Interviewer: The site on this DUF6514 family protein from Clostridiaceae mixes greasy side chains with acidic and polar ones. How does a helical minibinder cover the first kind without stranding the second away from water?

The target is: MNQDKIIKTILCDGQHNYEMTHHAVKDVDMGEFTEYGIRITEITTGQLVYECQNLSESEETTWCFLSLLAENDVDICHIDDVLYDFLVETTSIY

The starting binder is: PSVKEEIEELIERIKNVIKYIIDFIKEIFEYIEEITDIYKYYNIEDPEVQREILKTKIELYLTINRLQMAIDRLEELIEELERAIEEL

Backbone model:
């Protein structure tokens, strides 16, 4: 079965659209769950400039990161650096 | 074996799976450290290689997060099974 991608919410900073996405994941062992991601597109062209489809199983965590990018005007070339730091800070080790 | 004994055995098997997942997460962290040092072993200063290393570390952290969520779900299952024993 194909996974559905649904754009749930959009932020905009005048040059880019910041979209949160989600899709259903079906895992033989863990059942069905939802993964949230982000997409960033240029407003004038619709060109996709950044995407991470499996950022978190938490809508709130994903929205927090997307808002961080938009509110701080993060350059596209630095998003991976910001994402890595975000993941290091928010990942529990137990 | 009684129903209680069967549920207790299932709980122990789930706990063993959790321990295995935790050990696997530790191996992933060790691998992240190894690829972080890859430029030291090969004297690599190429920006494209550095970007690939960063992307790999991101993917490994996303994998760790998914494994931690799997542990959370297994712990919830153990709690449900423990409550079922209390009803017996």

Designer: Its second helix lies along the site and supplies most of the contacts. The structures and changes in binding I describe are all computed, and none is measured.

Interviewer: Each trial is judged against the best design so far. On that second helix, Tyr61 rests against target Tyr84, Leu87, Val88 and Thr91, and Leu62 against target Leu55 and Leu87. Do p.Tyr61Lys and p.Leu62Arg together leave affinity intact?

Designer: No, predicted affinity drops sharply, and no reliable bound arrangement emerges. Pushing two charges into a largely nonpolar patch is probably costly, though I can't divide the blame. Both are dropped.

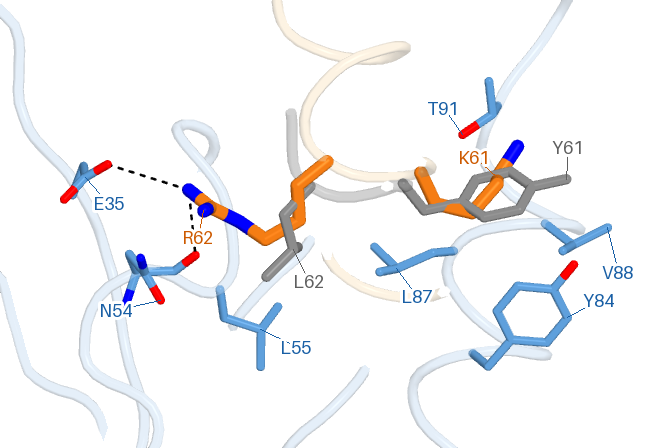
The replacements p.Tyr61Lys and p.Leu62Arg near target Leu55, Tyr84, Leu87, Val88 and Thr91, with old side chains gray, new ones orange and target residues blue. Dashes in these pictures mark polar contacts in a single prediction; the discussion ignores those that don't recur across predictions.

Interviewer: Leu77, further along that helix, has no lasting contact with the target. Does the p.Leu77Lys variant bind more tightly?

Designer: Yes, more tightly in the prediction, so it is carried forward. The lysine makes no lasting contact either, so the interface doesn't explain the gain. It may suit the binder's own surface better.

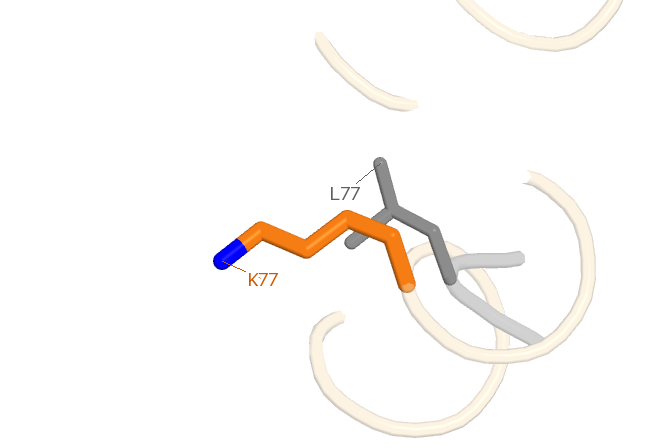
The replacement p.Leu77Lys, with no target residue close enough to draw.

Interviewer: Also on the second helix, Gln68 touches target Ser92 and hydrogen-bonds to its backbone, while Met69 leans on target Glu57. Characterise the effect of p.Gln68Asn with p.Met69Asn.

Designer: Favourable: predicted binding improves, and both join Lys77 in the best design so far. Asn68 retains the backbone bond, and Asn69 adds a hydrogen bond to Glu57 while still lying against it. Short amides plausibly suit this polar edge, but neither can take the credit alone.

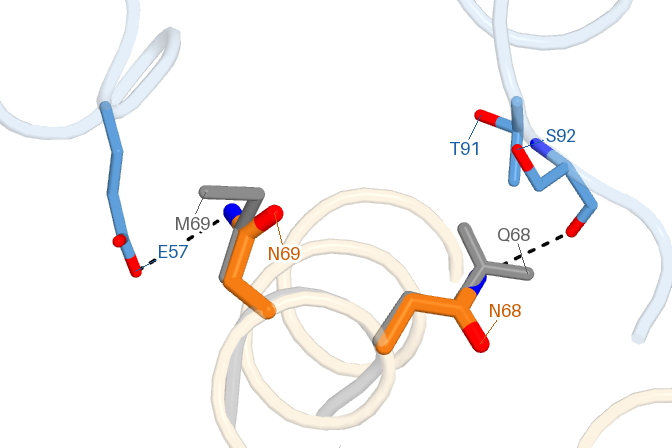
The replacements p.Gln68Asn and p.Met69Asn with target Glu57, Thr91 and Ser92.

Interviewer: On the first helix, Arg13 and Ile22 have no stable hold on the target. Give me a call on p.Arg13Tyr with p.Ile22Lys: keep, cut, or indifferent?

Designer: Indifferent; computed binding is flat, so they aren't adopted. Neither newcomer settles against the target, which probably explains it.

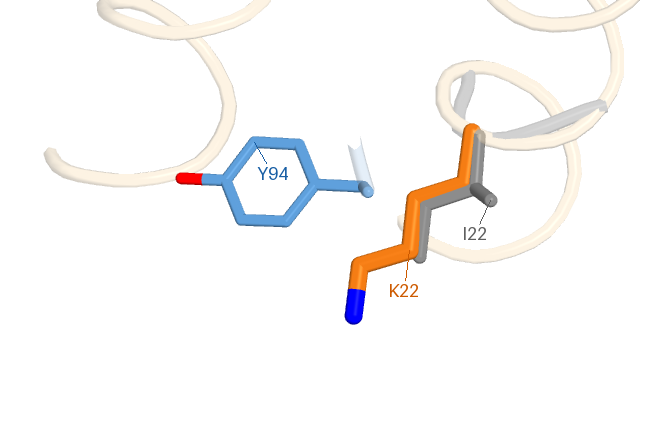
The replacement p.Ile22Lys with target Tyr94.

Interviewer: Ile14 and Tyr20, on the same helix, also lack regular target contacts. Suppose p.Ile14Phe and p.Tyr20Met were present. Would this be a poorer binder?

Designer: No, it is predicted to be about as good as before. Both new side chains stay clear of the interface, and the originals remain.

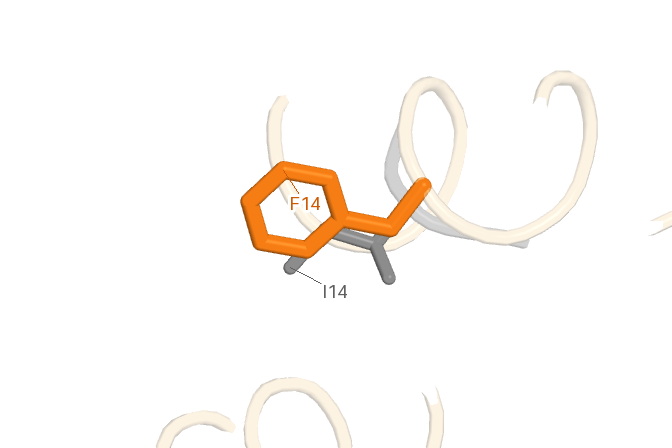
The replacement p.Ile14Phe, with no target residue within drawing range.

Interviewer: Leu74, on the second helix, has no consistent target partner. How would you characterise the impact of p.Leu74Tyr on the bound state?

Designer: Its modelled stability is essentially unaltered, and Leu74 stays. The tyrosine does hydrogen-bond to the backbone of target Asp29, but a peripheral bond may only repay the cost of displacing water.

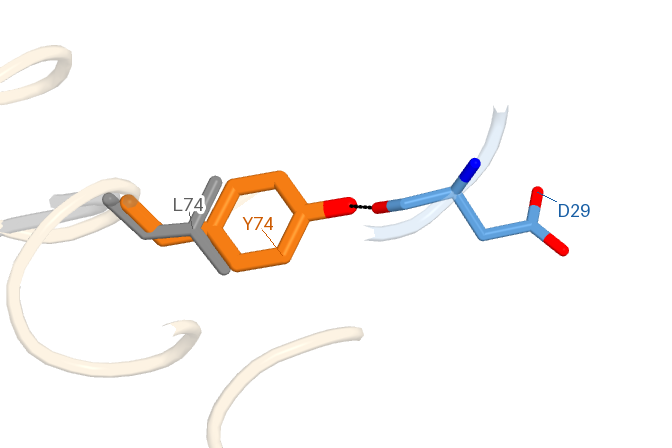
The replacement p.Leu74Tyr with target Asp29.

Interviewer: Return to Arg13, which has no regular target contact. Does p.Arg13Tyr alone leave affinity intact?

Designer: Yes, predicted affinity is intact but no higher, so Arg13 stays. The ring finds no partner, and this position seems to matter little to recognition.

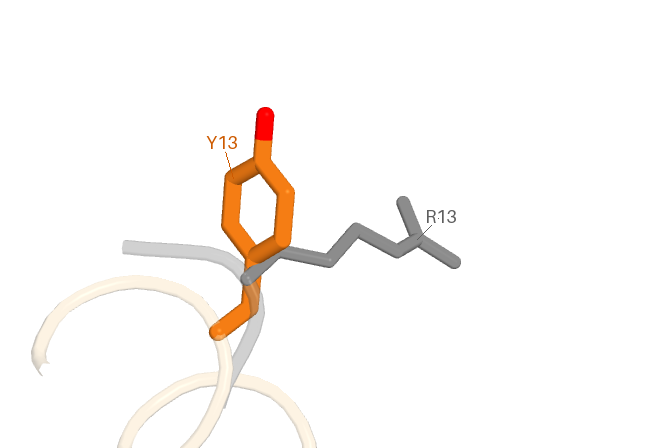
The replacement p.Arg13Tyr, with no target residue near enough to show.

Interviewer: In the first helix, Ile25 has no settled target contact, while Phe29 sits against target Ile93. Does the variant with p.Ile25Val and p.Phe29Val bind more tightly?

Designer: No, about as tightly by prediction, and neither is retained. Val25 remains out of contact, Val29 still reaches Ile93, and binder Ile64 now meets it too. That nonpolar cover may make up for the missing ring.

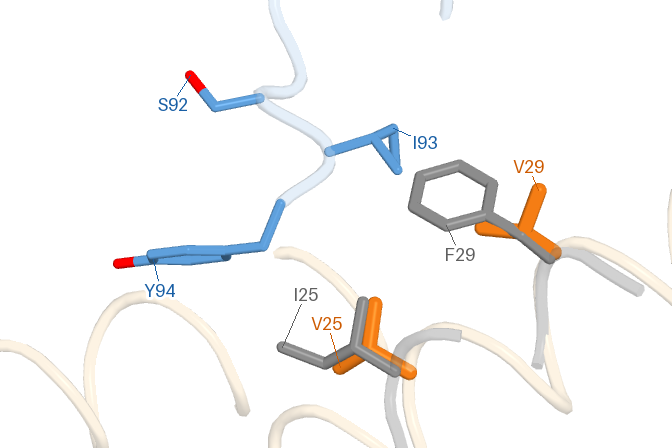
The replacements p.Phe29Val and p.Ile25Val with target Ser92, Ile93 and Tyr94.

Interviewer: Ile22 normally has no firm contact with the target. Characterise the effect of p.Ile22Lys by itself.

Designer: Neutral: computed binding is about the same, so Ile22 stays. The lysine just grazes target Tyr94, presumably too lightly to matter.

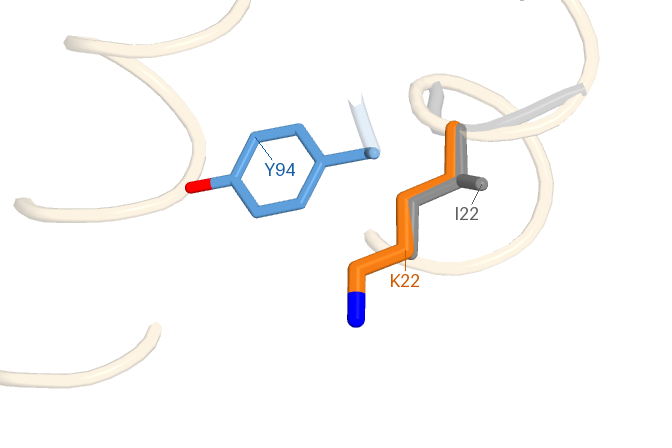
The replacement p.Ile22Lys beside target Tyr94.

Interviewer: On the second helix, Lys57 lies against target Tyr84, and Tyr61 spans target Tyr84, Leu87, Val88 and Thr91. What is your call on p.Lys57Thr with p.Tyr61Arg?

Designer: Cut; predicted binding worsens greatly. Thr57 still meets Tyr84, but Arg61 holds only Leu87 and Val88. Binder Asn65 stops nestling against target Thr91, although binder Phe29 now touches it. Both trials that swap Tyr61 for a positive charge fare very poorly, suggesting the patch prefers a broad, uncharged ring, though each includes another replacement.

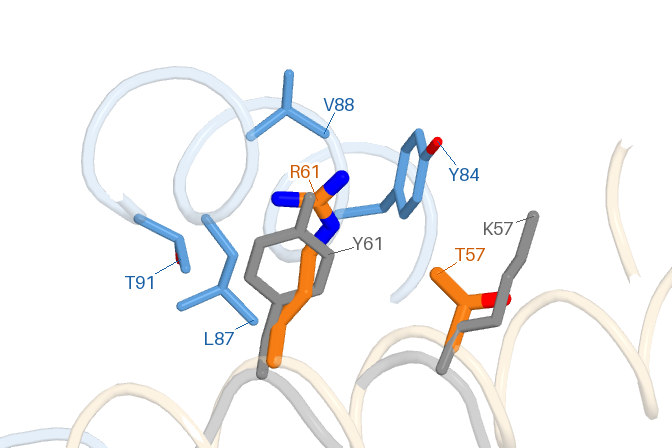
The replacements p.Tyr61Arg and p.Lys57Thr with target Tyr84, Leu87, Val88 and Thr91.

Interviewer: Lys26, on the first helix, brushes target Tyr94. Suppose p.Lys26His were present. Would binding be poorer?

Designer: No, we expect it to be much as before, and Lys26 remains. Histidine hydrogen-bonds to the backbone of Tyr94, but that residue ends the target chain, where mobility and water may make a bond worth little.

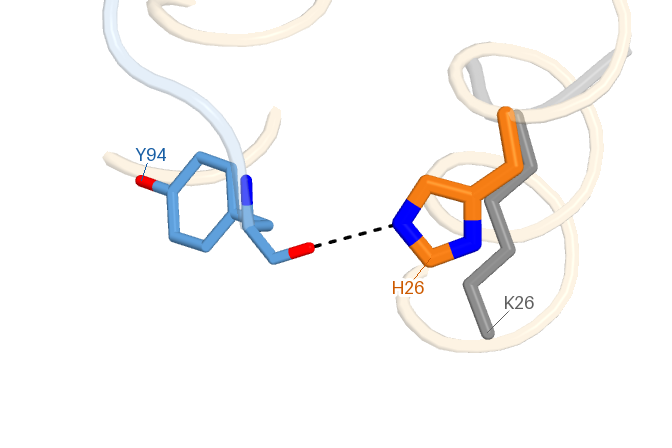
The replacement p.Lys26His with target Tyr94.

Interviewer: Glu76, on the second helix, makes no sustained target contact. What does p.Glu76Asn do to the bound state?

Designer: The modelled bound state is about as stable, so Glu76 stays. Asparagine finds no partner either, and losing this negative charge brings no evident benefit, even against an acidic target.

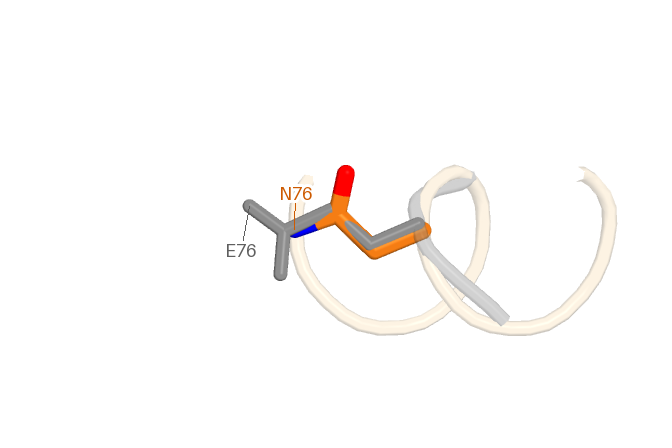
The replacement p.Glu76Asn, with no target residue close enough to appear.

Interviewer: On that helix, Lys55 skims target Asp80, and Asn69 lies against target Glu57 and hydrogen-bonds to it. Do p.Lys55Glu and p.Asn69Gly leave affinity intact?

Designer: Yes, predicted affinity holds, though without a gain they aren't carried forward. Glu55 puts a like charge near Asp80, and Gly69 loses the bond and hardly reaches Glu57. Both look unfavourable, so the contacts don't explain this tolerance. It cautions against crediting the earlier improvement to the Asn69 hydrogen bond.

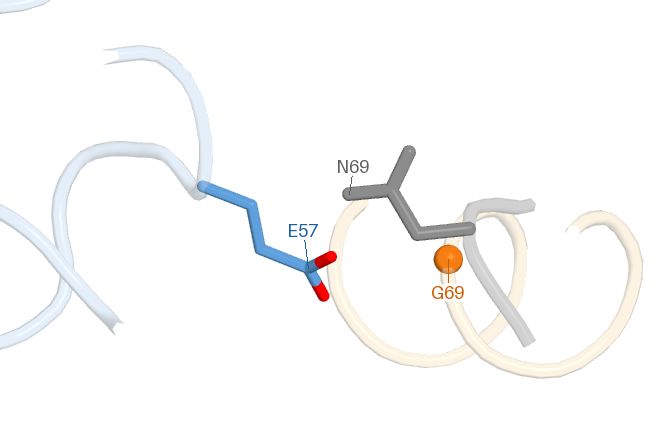
The replacement p.Asn69Gly with target Glu57.

Interviewer: Asn65, midway along the contact helix, fits against target Thr91 and hydrogen-bonds to it. Does the p.Asn65Ile variant bind more tightly?

Designer: No, far less tightly in the prediction, so Asn65 stays. Isoleucine touches target Leu87 and Thr91, and binder Ile64 picks up target Ile93, yet the hydrogen bond is gone. I infer that Thr91 needs a polar partner here, or that the branched side chain fits badly. Added nonpolar contact doesn't compensate.

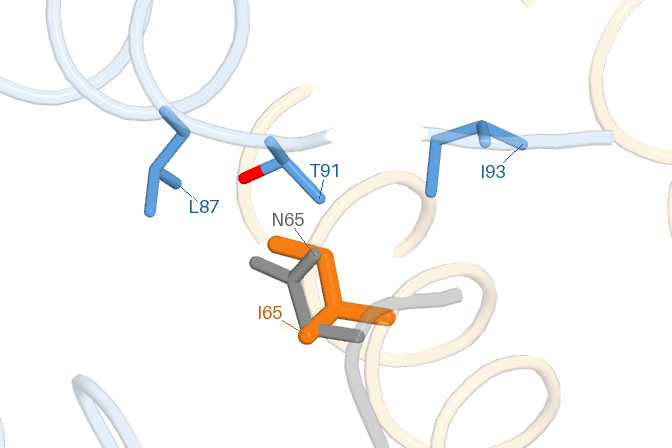
The replacement p.Asn65Ile with target Leu87, Thr91 and Ile93.

Interviewer: Phe29 contacts target Ile93. Arg73, on the second helix, lies on target Phe33 and forms a salt bridge with target Glu57. Characterise the effect of p.Phe29Ile with p.Arg73Leu.

Designer: Unfavourable: computed binding suffers, and both are dropped. Ile29 still meets Ile93, but Leu73 loses both of arginine's partners and only brushes target Met30. Since valine is tolerated at position 29 in another pairing, I suspect the loss of Arg73, though this trial doesn't isolate it.

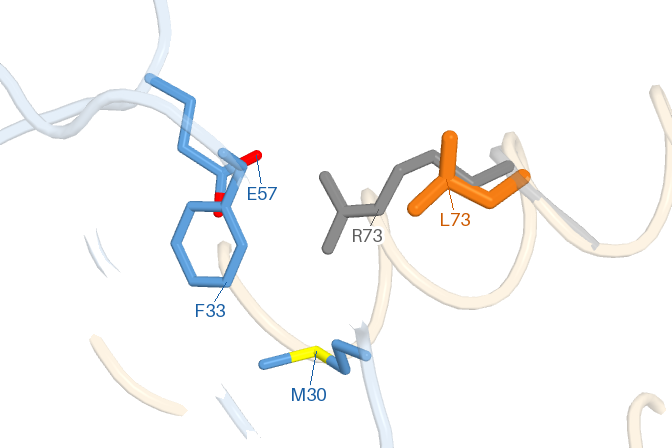
The replacement p.Arg73Leu with target Met30, Phe33 and Glu57.

Interviewer: Leu62 nestles against target Leu55 and Leu87, and Asn68 bonds to the backbone of target Ser92. Keep, cut, or indifferent on p.Leu62Lys with p.Asn68Phe?

Designer: Cut; predicted binding worsens. Lys62 trades the leucines for contact and a hydrogen bond with target Asn54, while Phe68 gives up its bond to lean on target Thr91. Elsewhere, binder Asn65 loses its packing against Thr91, Asn69 its bond to target Glu57, and Arg73 its contact with target Phe33. Either replacement could be unsettling the helix's fit.

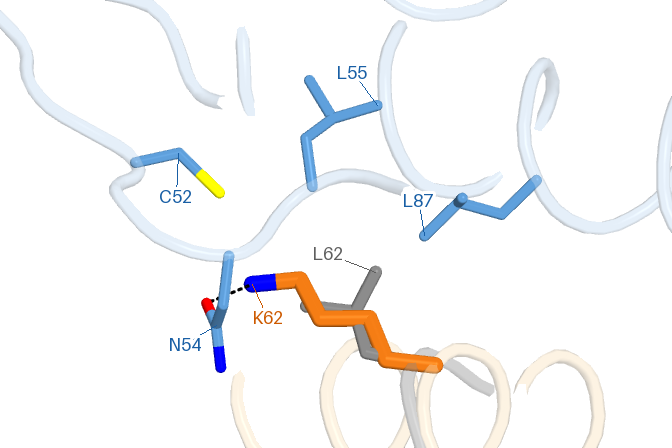
The replacement p.Leu62Lys with target Cys52, Asn54, Leu55 and Leu87.

Interviewer: Which design comes out best overall?

Designer: The one carrying p.Leu77Lys, p.Gln68Asn and p.Met69Asn. It is predicted to bind far better than the starting design, with a confidently modelled interface.

Its sequence is: PSVKEEIEELIERIKNVIKYIIDFIKEIFEYIEEITDIYKYYNIEDPEVQREILKTKIELYLTINRLNNAIDRLEEKIEELERAIEEL

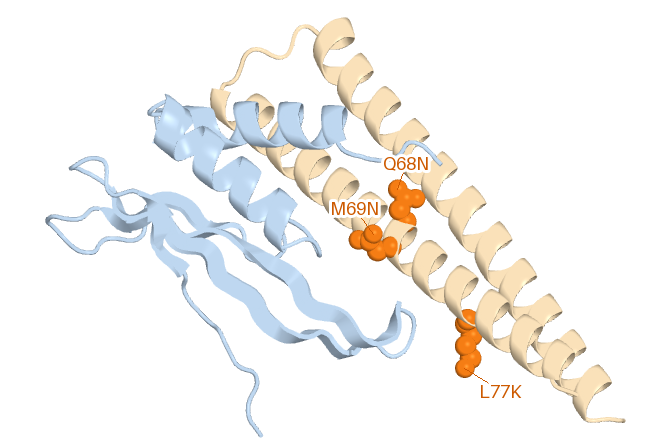
The whole final complex, with the target pale blue, the binder pale orange and side chains that differ from the start shown as orange spheres.

Interviewer: So what does this target want from a binder?

Designer: The predictions favour a helix with a nonpolar centre and well-placed polar groups beside it. Binder Tyr61 supplies a broad ring over target Tyr84, Leu87, Val88 and Thr91, and Leu62 an aliphatic side chain for target Leu55 and Leu87. Binder Leu54, Lys57 and Ile58 extend the cover around target Tyr84, and Arg66 pairs with target Glu35, though none of these four is tested alone.

The clearest single preference is for a small hydrogen-bonding side chain at binder position 65, facing target Thr91. The predictions also favour asparagine at 68 and 69 as a pair, arginine at 73 to reach target Phe33 and Glu57, and lysine over leucine at 77. Position 29 appears to accept a smaller nonpolar side chain against target Ile93.

They argue against positive charge at 61 or 62, and against trading the polar groups at 65, 68 or 73 for greasy ones, although only 65 is changed that way in isolation. An extra hydrogen bond at the rim, as from 26 or 74, brings no predicted gain.